# Shaping a nanobody against a SUI1 domain-containing protein

How can a binder satisfy opposite charges and oily side chains on one small surface? On this SUI1 domain-containing protein from Pentapetalae, the site mixes an arginine and several acidic residues with aromatic and aliphatic groups, spread over helices and loops. Covering nonpolar surface is generally favorable, but polar groups that lose their water need new partners.

Target sequence: MVELDIQIPSAYDPFAEAIDSDAPGTKENIHIRIQQRNGKKSLTTVQGLKKEYSYERILKDLKKDFCCNGNVVQDKELGKIIQLQGDQRKKVSQFLVQSGLAKKDQIKIHGF

Starting nanobody: EVQLLESGGGEVQPGGSLRLSCAASGFTFDDYNMSWYRQAPGKQREWVSTIHYIGMTKYAESVKGRFTISRDNAKNTLYLQMSSLRAEDTAVYYCAKAKDPRGKISRDEAAVDYWGQGTLVTVKP

Predicted structure:
Amino acid sequence: MVELDIQIPSAYDPFAEAIDSDAPGTKENIHIRIQQRNGKKSLTTVQGLKKEYSYERILKDLKKDFCCNGNVVQDKELGKIIQLQGDQRKKVSQFLVQSGLAKKDQIKIHGF
Amino acid sequence: EVQLLESGGGEVQPGGSLRLSCAASGFTFDDYNMSWYRQAPGKQREWVSTIHYIGMTKYAESVKGRFTISRDNAKNTLYLQMSSLRAEDTAVYYCAKAKDPRGKISRDEAAVDYWGQGTLVTVKP
């Protein structure tokens, strides 16, 4: 198992799990991907966060905590996507779990 | 120092509405999850609702669809819009500040470090 440097998943606290929508079939996976760019640093992308989240606030916190550039882009099919400079996949996964924005089993990390 | 000052309580008929406010000061309001709890006479204090610092909301089953929590970060104010009120909603309502900044939602009172003094809501029979 590729080890994430995060706290033990207290996100399984039954009281914390109420972030889930009560509507049937609304659970979505969160995809964290790495994109290589010619002559530039890698980009980390985060896809699938809930629409009601403040993406501007999430981006602000990520940029500050990871000391990296970042942006939110709108994709026609995938919705809003957070882009971060560098390989931030591990740090983003840890942040999302610690802040309660995602459960560990929702997060799919791609590309190694 | 941290202060949480609730207002908006009062008497209301069944089916009525009230809006509670909690003016917060002494901390960076935007960074913290904020909650409402309530305590009916002779009962344990119970969790009502929490709004995450990013804006997500969660409700106790007994109030889903009737209560709406919100926050105004520019005014450092937490709100609870209550509608379709019932006699069992009669309680003192407390504003609560989460202990840890930018954390996950918790219903456990141990995750709260500051409480308001409360505002009484009475739903007449």

Every structure, gain, loss and neutral effect described here is computed rather than measured. Numbering runs sequentially along each chain, without an antibody scheme. Each round is compared with the working design, the best so far.

## Round 1: aspartate 31 to isoleucine, isoleucine 54 to tryptophan

What follows from removing a CDR1 charge and enlarging a CDR2 side chain?

Result: The variant ranks far lower, with no reliable pose. In the working design, Asp31 forms a salt bridge with target Arg57, and Ile54 sits against target Tyr53, Arg57, Ile58 and Leu101. Lost charge pairing, crowding or both could be responsible.

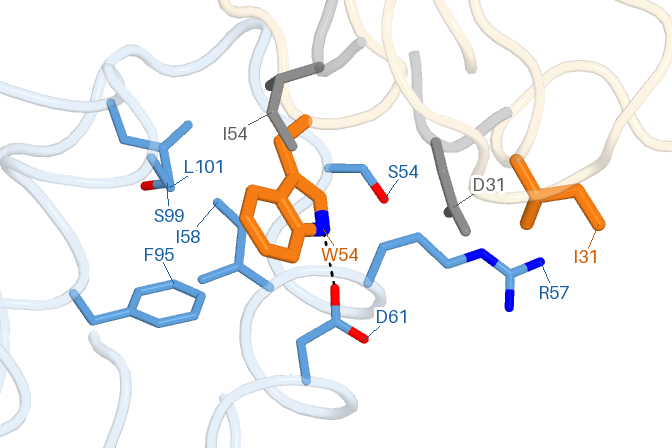
Isoleucine 54 to tryptophan and aspartate 31 to isoleucine, with old side chains gray, new ones orange and target residues, including Arg57 and Ile58, blue. Throughout, dashed lines are the polar contacts of just the one model drawn; a bond that most other predictions lack is treated as absent in the text.

## Round 2: methionine 56 to glutamine

How does a polar amide fare at this CDR2 position?

Result: It ranks about the same, and methionine stays. Binder Met56 rests against target Tyr53, whereas glutamine only grazes target Lys50, Tyr53 and Gly100 in a shifted pose. The methionine contact apparently contributes little.

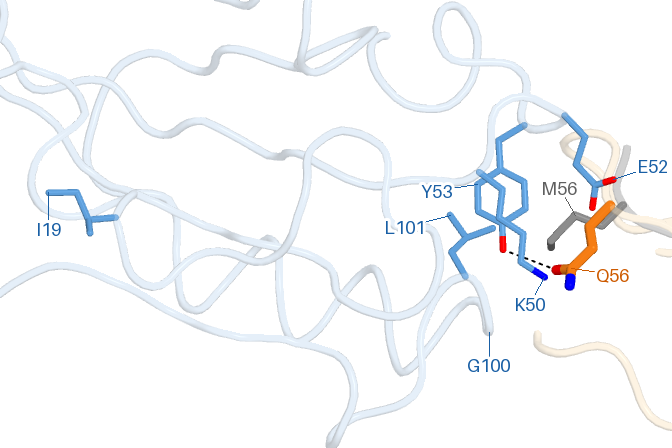
Methionine 56 to glutamine, with target Lys50, Tyr53 and Gly100.

## Round 3: tyrosine 53 to aspartate, methionine 56 to glutamine

What if that glutamine comes with a new acid in CDR2?

Result: The pair ranks far worse and cannot be placed with confidence. Binder Tyr53 normally lies against target Arg57 and hydrogen-bonds to target Asp61. Since glutamine alone is neutral, suspicion falls on the aspartate, which lacks the ring and may repel that target acid.

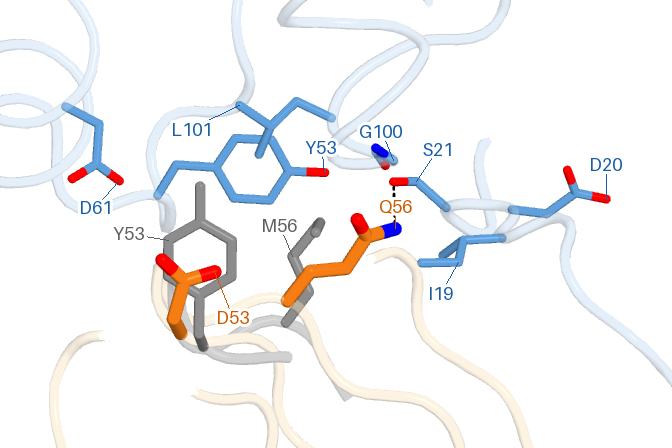
Methionine 56 to glutamine and tyrosine 53 to aspartate, with target Tyr53, Asp61 and Leu101.

## Round 4: lysine 58 to methionine, arginine 107 to valine

What happens when two positive side chains become nonpolar?

Result: The ranking is essentially unchanged, and neither substitution is kept. Binder Lys58 brushes target Glu17, Ala18 and Ile19, and binder Arg107 skims target Phe15. Their replacements make no lasting contact, so both charges seem dispensable.

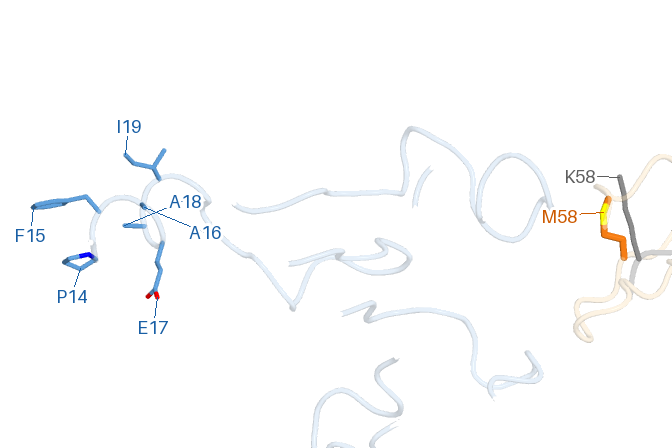
Lysine 58 to methionine, with target Glu17, Ala18 and Ile19.

## Round 5: tyrosine 53 to asparagine

How does a neutral amide compare with the aromatic ring?

Result: Asparagine ranks far lower, leaving no trustworthy pose. It can form hydrogen bonds, but is probably too short to cover target Arg57 and reach target Asp61 as tyrosine does.

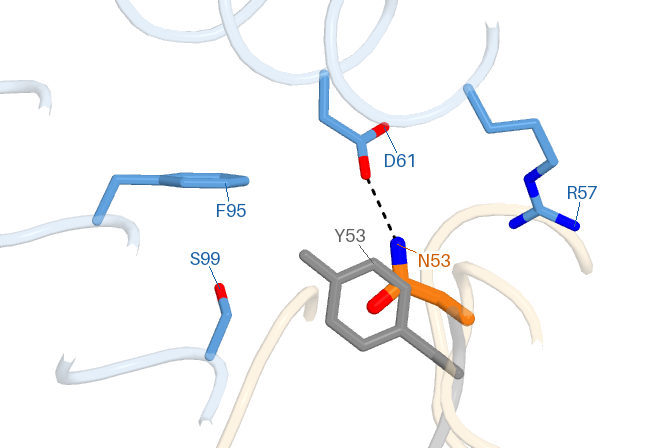
Tyrosine 53 to asparagine, with target Arg57 and Asp61.

## Round 6: tyrosine 53 to serine

What about a hydroxyl on a small side chain?

Result: Serine ranks far worse, and its pose is uncertain. The tyrosine ring likely matters both as a surface against target Arg57 and as a spacer that delivers the hydroxyl to target Asp61.

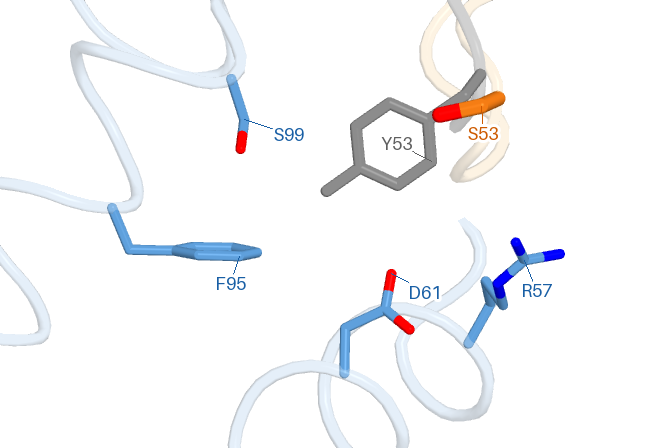
Tyrosine 53 to serine, with target Arg57, Asp61 and Phe95.

## Round 7: lysine 58 to valine, arginine 102 to threonine

How do short, branched residues fare in place of two long, basic ones?

Result: Together they rank far lower, without a dependable pose. Binder Arg102, in CDR3, forms salt bridges with target Asp61 and Asp65, while binder Lys58 touches the target only lightly. Losing the bridges is a plausible cause, though valine may also contribute.

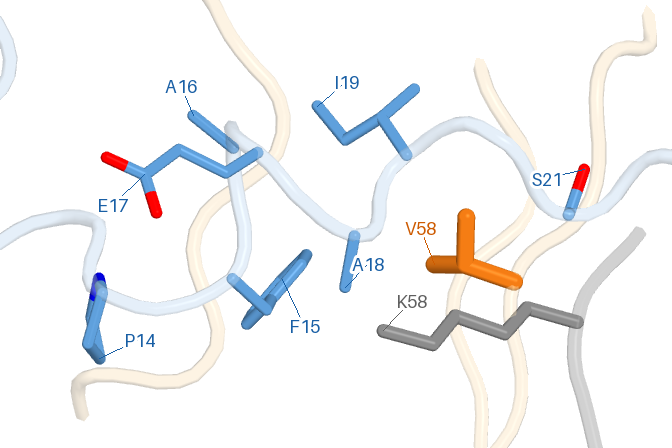
Lysine 58 to valine, with target Glu17, Ala18 and Ile19.

## Round 8: lysine 58 to phenylalanine

What does an aromatic ring do at this position?

Result: The design ranks far worse, and no convincing pose emerges. Lysine's faint contacts with target Glu17, Ala18 and Ile19 do not explain this. Since flexible methionine is tolerated in round 4, the ring's shape may be the problem.

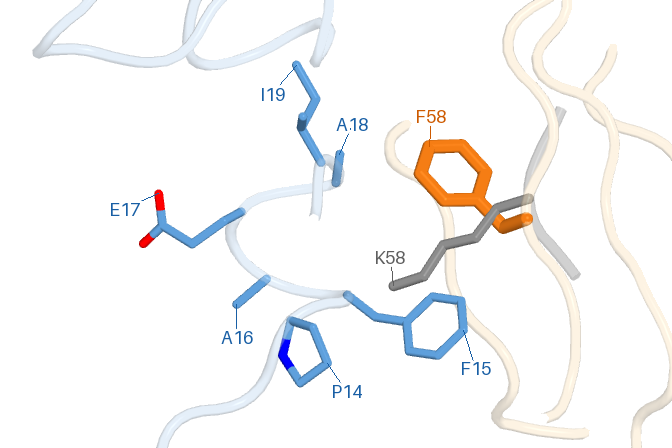
Lysine 58 to phenylalanine, with target Pro14 through Ile19.

## Round 9: methionine 56 to tyrosine, serine 106 to aspartate

What comes of adding a ring to CDR2 and an acid to CDR3?

Result: This variant ranks higher, and both substitutions enter the working design. Where methionine meets only target Tyr53, binder Tyr56 lies against target Glu52, Tyr53 and Leu101 and hydrogen-bonds to the backbone of target Gly100. Binder position 106 has no stable contact before or after. Tyrosine is thus the likelier contributor, although this round does not separate the two.

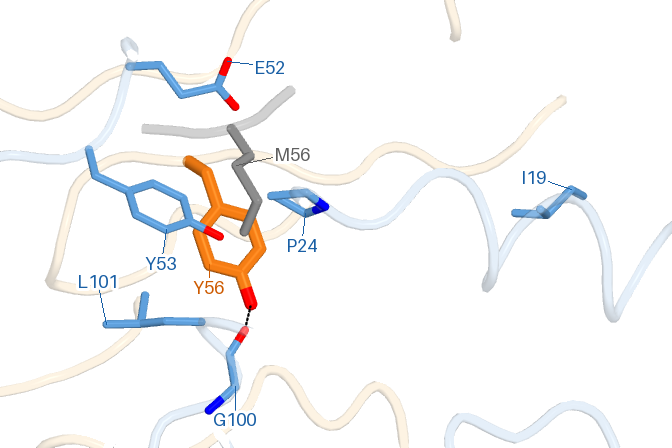
Methionine 56 to tyrosine, with target Glu52, Tyr53, Gly100 and Leu101.

## Round 10: histidine 52 to serine, isoleucine 54 to phenylalanine

What if one CDR2 side chain shrinks while another grows?

Result: The combination ranks far lower and has no reliable placement. Binder His52 hydrogen-bonds to the backbone of target Ser99 and leans on target Leu101. Binder Ile54, besides its packing, shares a backbone hydrogen bond with target Ser54. Serine may fall short, phenylalanine may crowd its neighbors, or both.

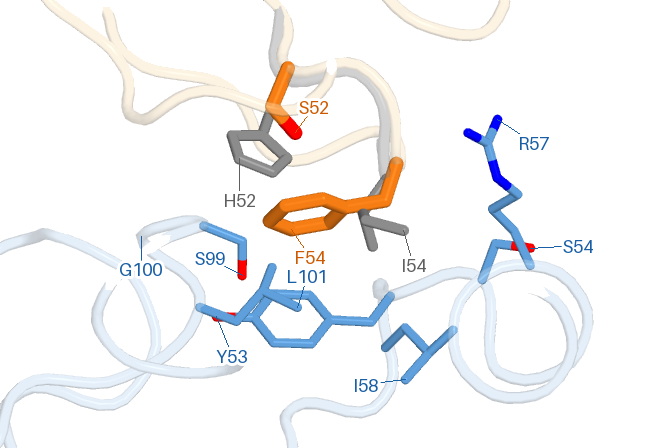
Isoleucine 54 to phenylalanine and histidine 52 to serine, laid onto the earlier pose, with target Ile58, Ser99 and Leu101.

## Round 11: tyrosine 56 to alanine

How does the design respond when this ring gives way to a methyl group?

Result: It ranks worse. Alanine still touches target Tyr53 but loses target Glu52, Leu101 and the hydrogen bond to Gly100. This supports a contribution from tyrosine's reach and hydroxyl in round 9.

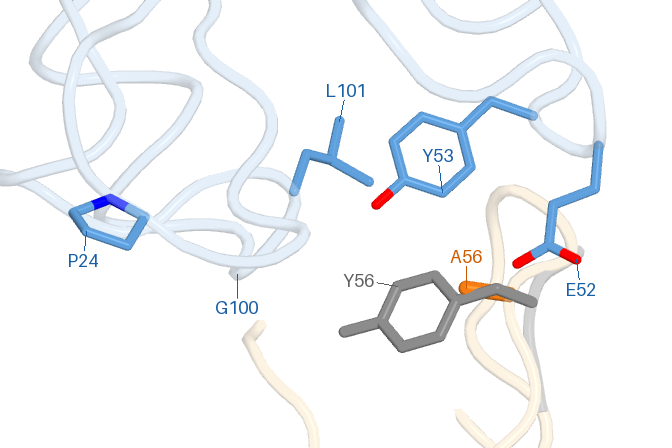
Tyrosine 56 to alanine, with target Glu52, Tyr53 and Gly100.

## Round 12: tyrosine 53 to aspartate, tyrosine 56 to asparagine

What happens with small polar residues at both positions?

Result: The variant ranks far worse, with its pose unresolved. It gives up the ring that engages target Arg57 and Asp61 and the one that reaches target Glu52 and Gly100. Earlier single substitutions suggest that both losses matter.

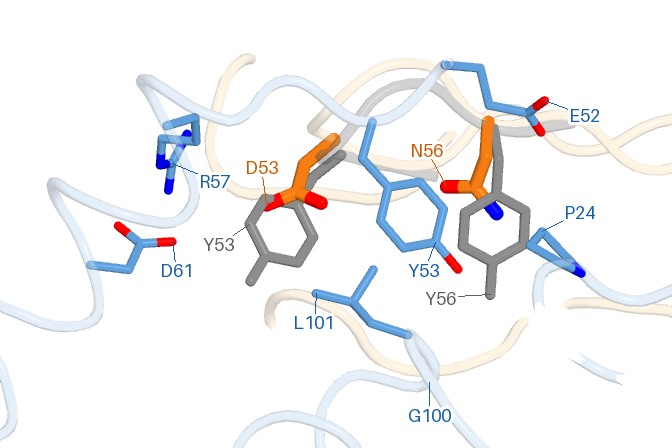
Tyrosine 56 to asparagine and tyrosine 53 to aspartate, overlaid on the earlier pose, with target Tyr53, Arg57 and Asp61.

## Round 13: isoleucine 54 to aspartate

How does a negative charge fare here?

Result: Aspartate ranks far lower and yields no credible pose. Although target Arg57 is close, isoleucine also lies among target Tyr53, Ile58 and Leu101. Burying a carboxylate in these oily surroundings is probably costly.

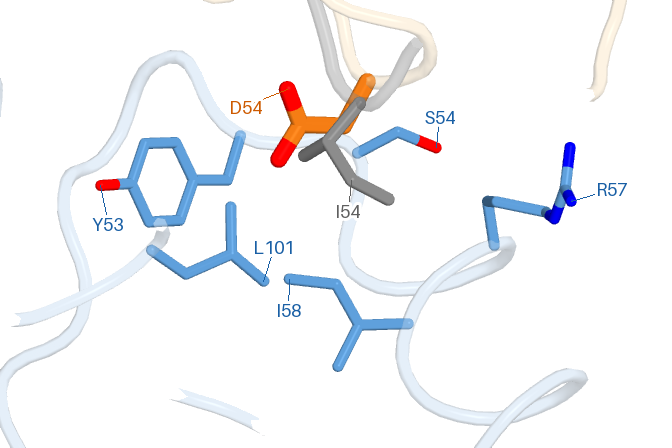
Isoleucine 54 to aspartate, laid onto the earlier pose, with target Tyr53, Arg57 and Ile58.

## Round 14: isoleucine 54 to valine

What difference does one carbon fewer make?

Result: Valine ranks far higher and joins the working design. It keeps the packing against target Tyr53 and Ile58 and the backbone hydrogen bond with target Ser54, while shedding the packing against target Ser54, Arg57 and Leu101. The contacts alone do not explain the gain; perhaps the smaller group lets the loop settle with less strain.

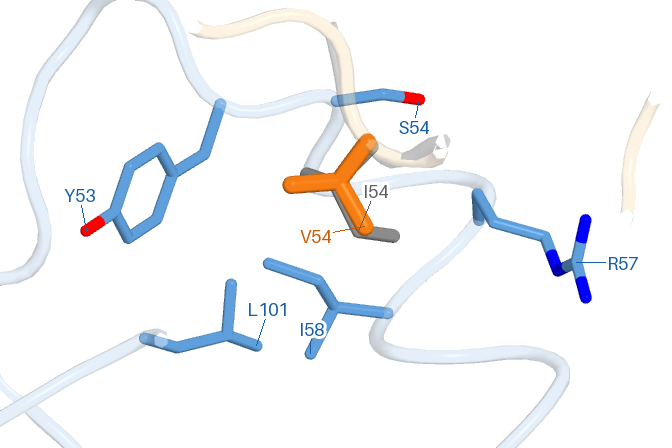
Isoleucine 54 to valine, with target Tyr53, Ser54 and Ile58.

## Round 15: histidine 52 to glycine, lysine 104 to tyrosine

What if CDR2 loses a ring and CDR3 gains one?

Result: This pair ranks far worse, with no secure pose. Glycine has no side chain to replace histidine's contacts with target Ser99 and Leu101, and tyrosine may fit poorly where binder Lys104 lies along target Gln98 and Gly100. Either could account for the drop.

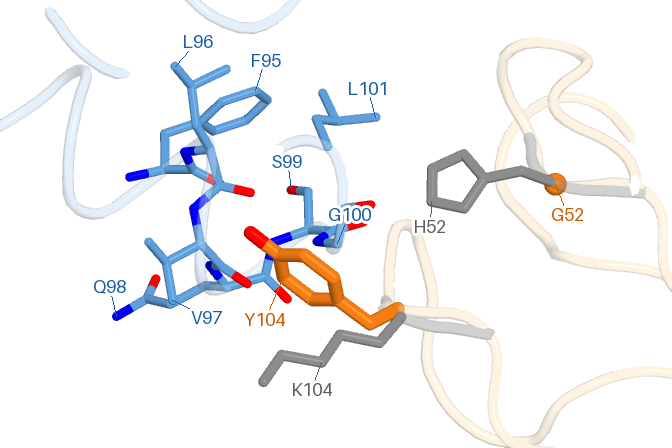
Lysine 104 to tyrosine and histidine 52 to glycine, overlaid on the earlier pose, with target Gln98 through Leu101.

## Round 16: arginine 102 to tyrosine

How does a neutral aromatic compare with this arginine?

Result: Tyrosine ranks far lower, and the complex cannot be modelled confidently. Binder Arg102 pairs with target Asp61 and Asp65, and its backbone hydrogen-bonds to target Ser99. Tyrosine cannot form salt bridges, which suggests that the acids need a positive partner.

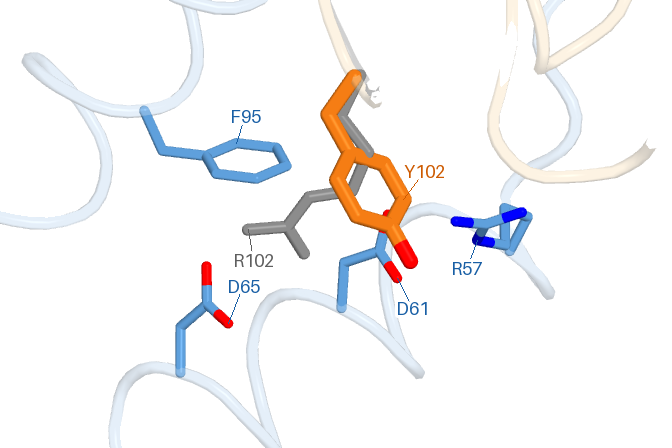
Arginine 102 to tyrosine, laid onto the earlier pose, with target Asp61 and Asp65.

## Round 17: aspartate 30 to tryptophan

What does a large ring do in place of this CDR1 acid?

Result: The variant ranks lower. Both residues hydrogen-bond to target Arg57 through their backbone, so the contacts leave the decline unexplained. A negative charge may simply suit the neighborhood of that arginine better.

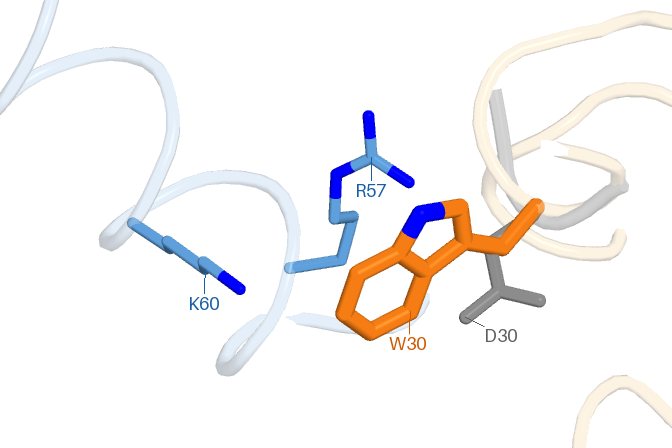
Aspartate 30 to tryptophan, with target Arg57 and Lys60.

## The resulting design

The best design comes from round 14 and ranks far higher than the start, with a confidently predicted interface. It carries isoleucine 54 to valine, methionine 56 to tyrosine and serine 106 to aspartate.

Final sequence: EVQLLESGGGEVQPGGSLRLSCAASGFTFDDYNMSWYRQAPGKQREWVSTIHYVGYTKYAESVKGRFTISRDNAKNTLYLQMSSLRAEDTAVYYCAKAKDPRGKIDRDEAAVDYWGQGTLVTVKP

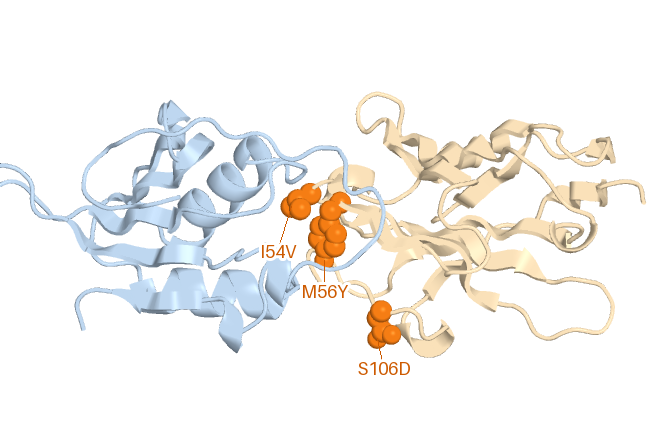
The whole final complex, with the target pale blue, the binder pale orange and side chains that differ from the start as orange spheres.

## What this target wants from a binder

The predictions favor a closely fitted CDR2. Binder position 53 needs tyrosine to span target Arg57 and Asp61, position 54 does best with small, nonpolar valine against target Tyr53 and Ile58, and position 56 prefers a tyrosine that reaches the backbone of target Gly100.

Around this core, they favor complementary charges: binder Arg102 for target Asp61 and Asp65, and binder Asp30 and Asp31 near target Arg57. Binder His52 and Lys104 cover target Gln98 through Leu101 and look worth keeping, though they and binder Asp31 are changed only in paired substitutions. Binder Asp106 has no demonstrated role.

On the binder, the predictions argue against short polar residues at 53, an acid or probably a large ring at 54, alanine at 56, phenylalanine at 58, tryptophan at 30 and loss of the positive charge at 102.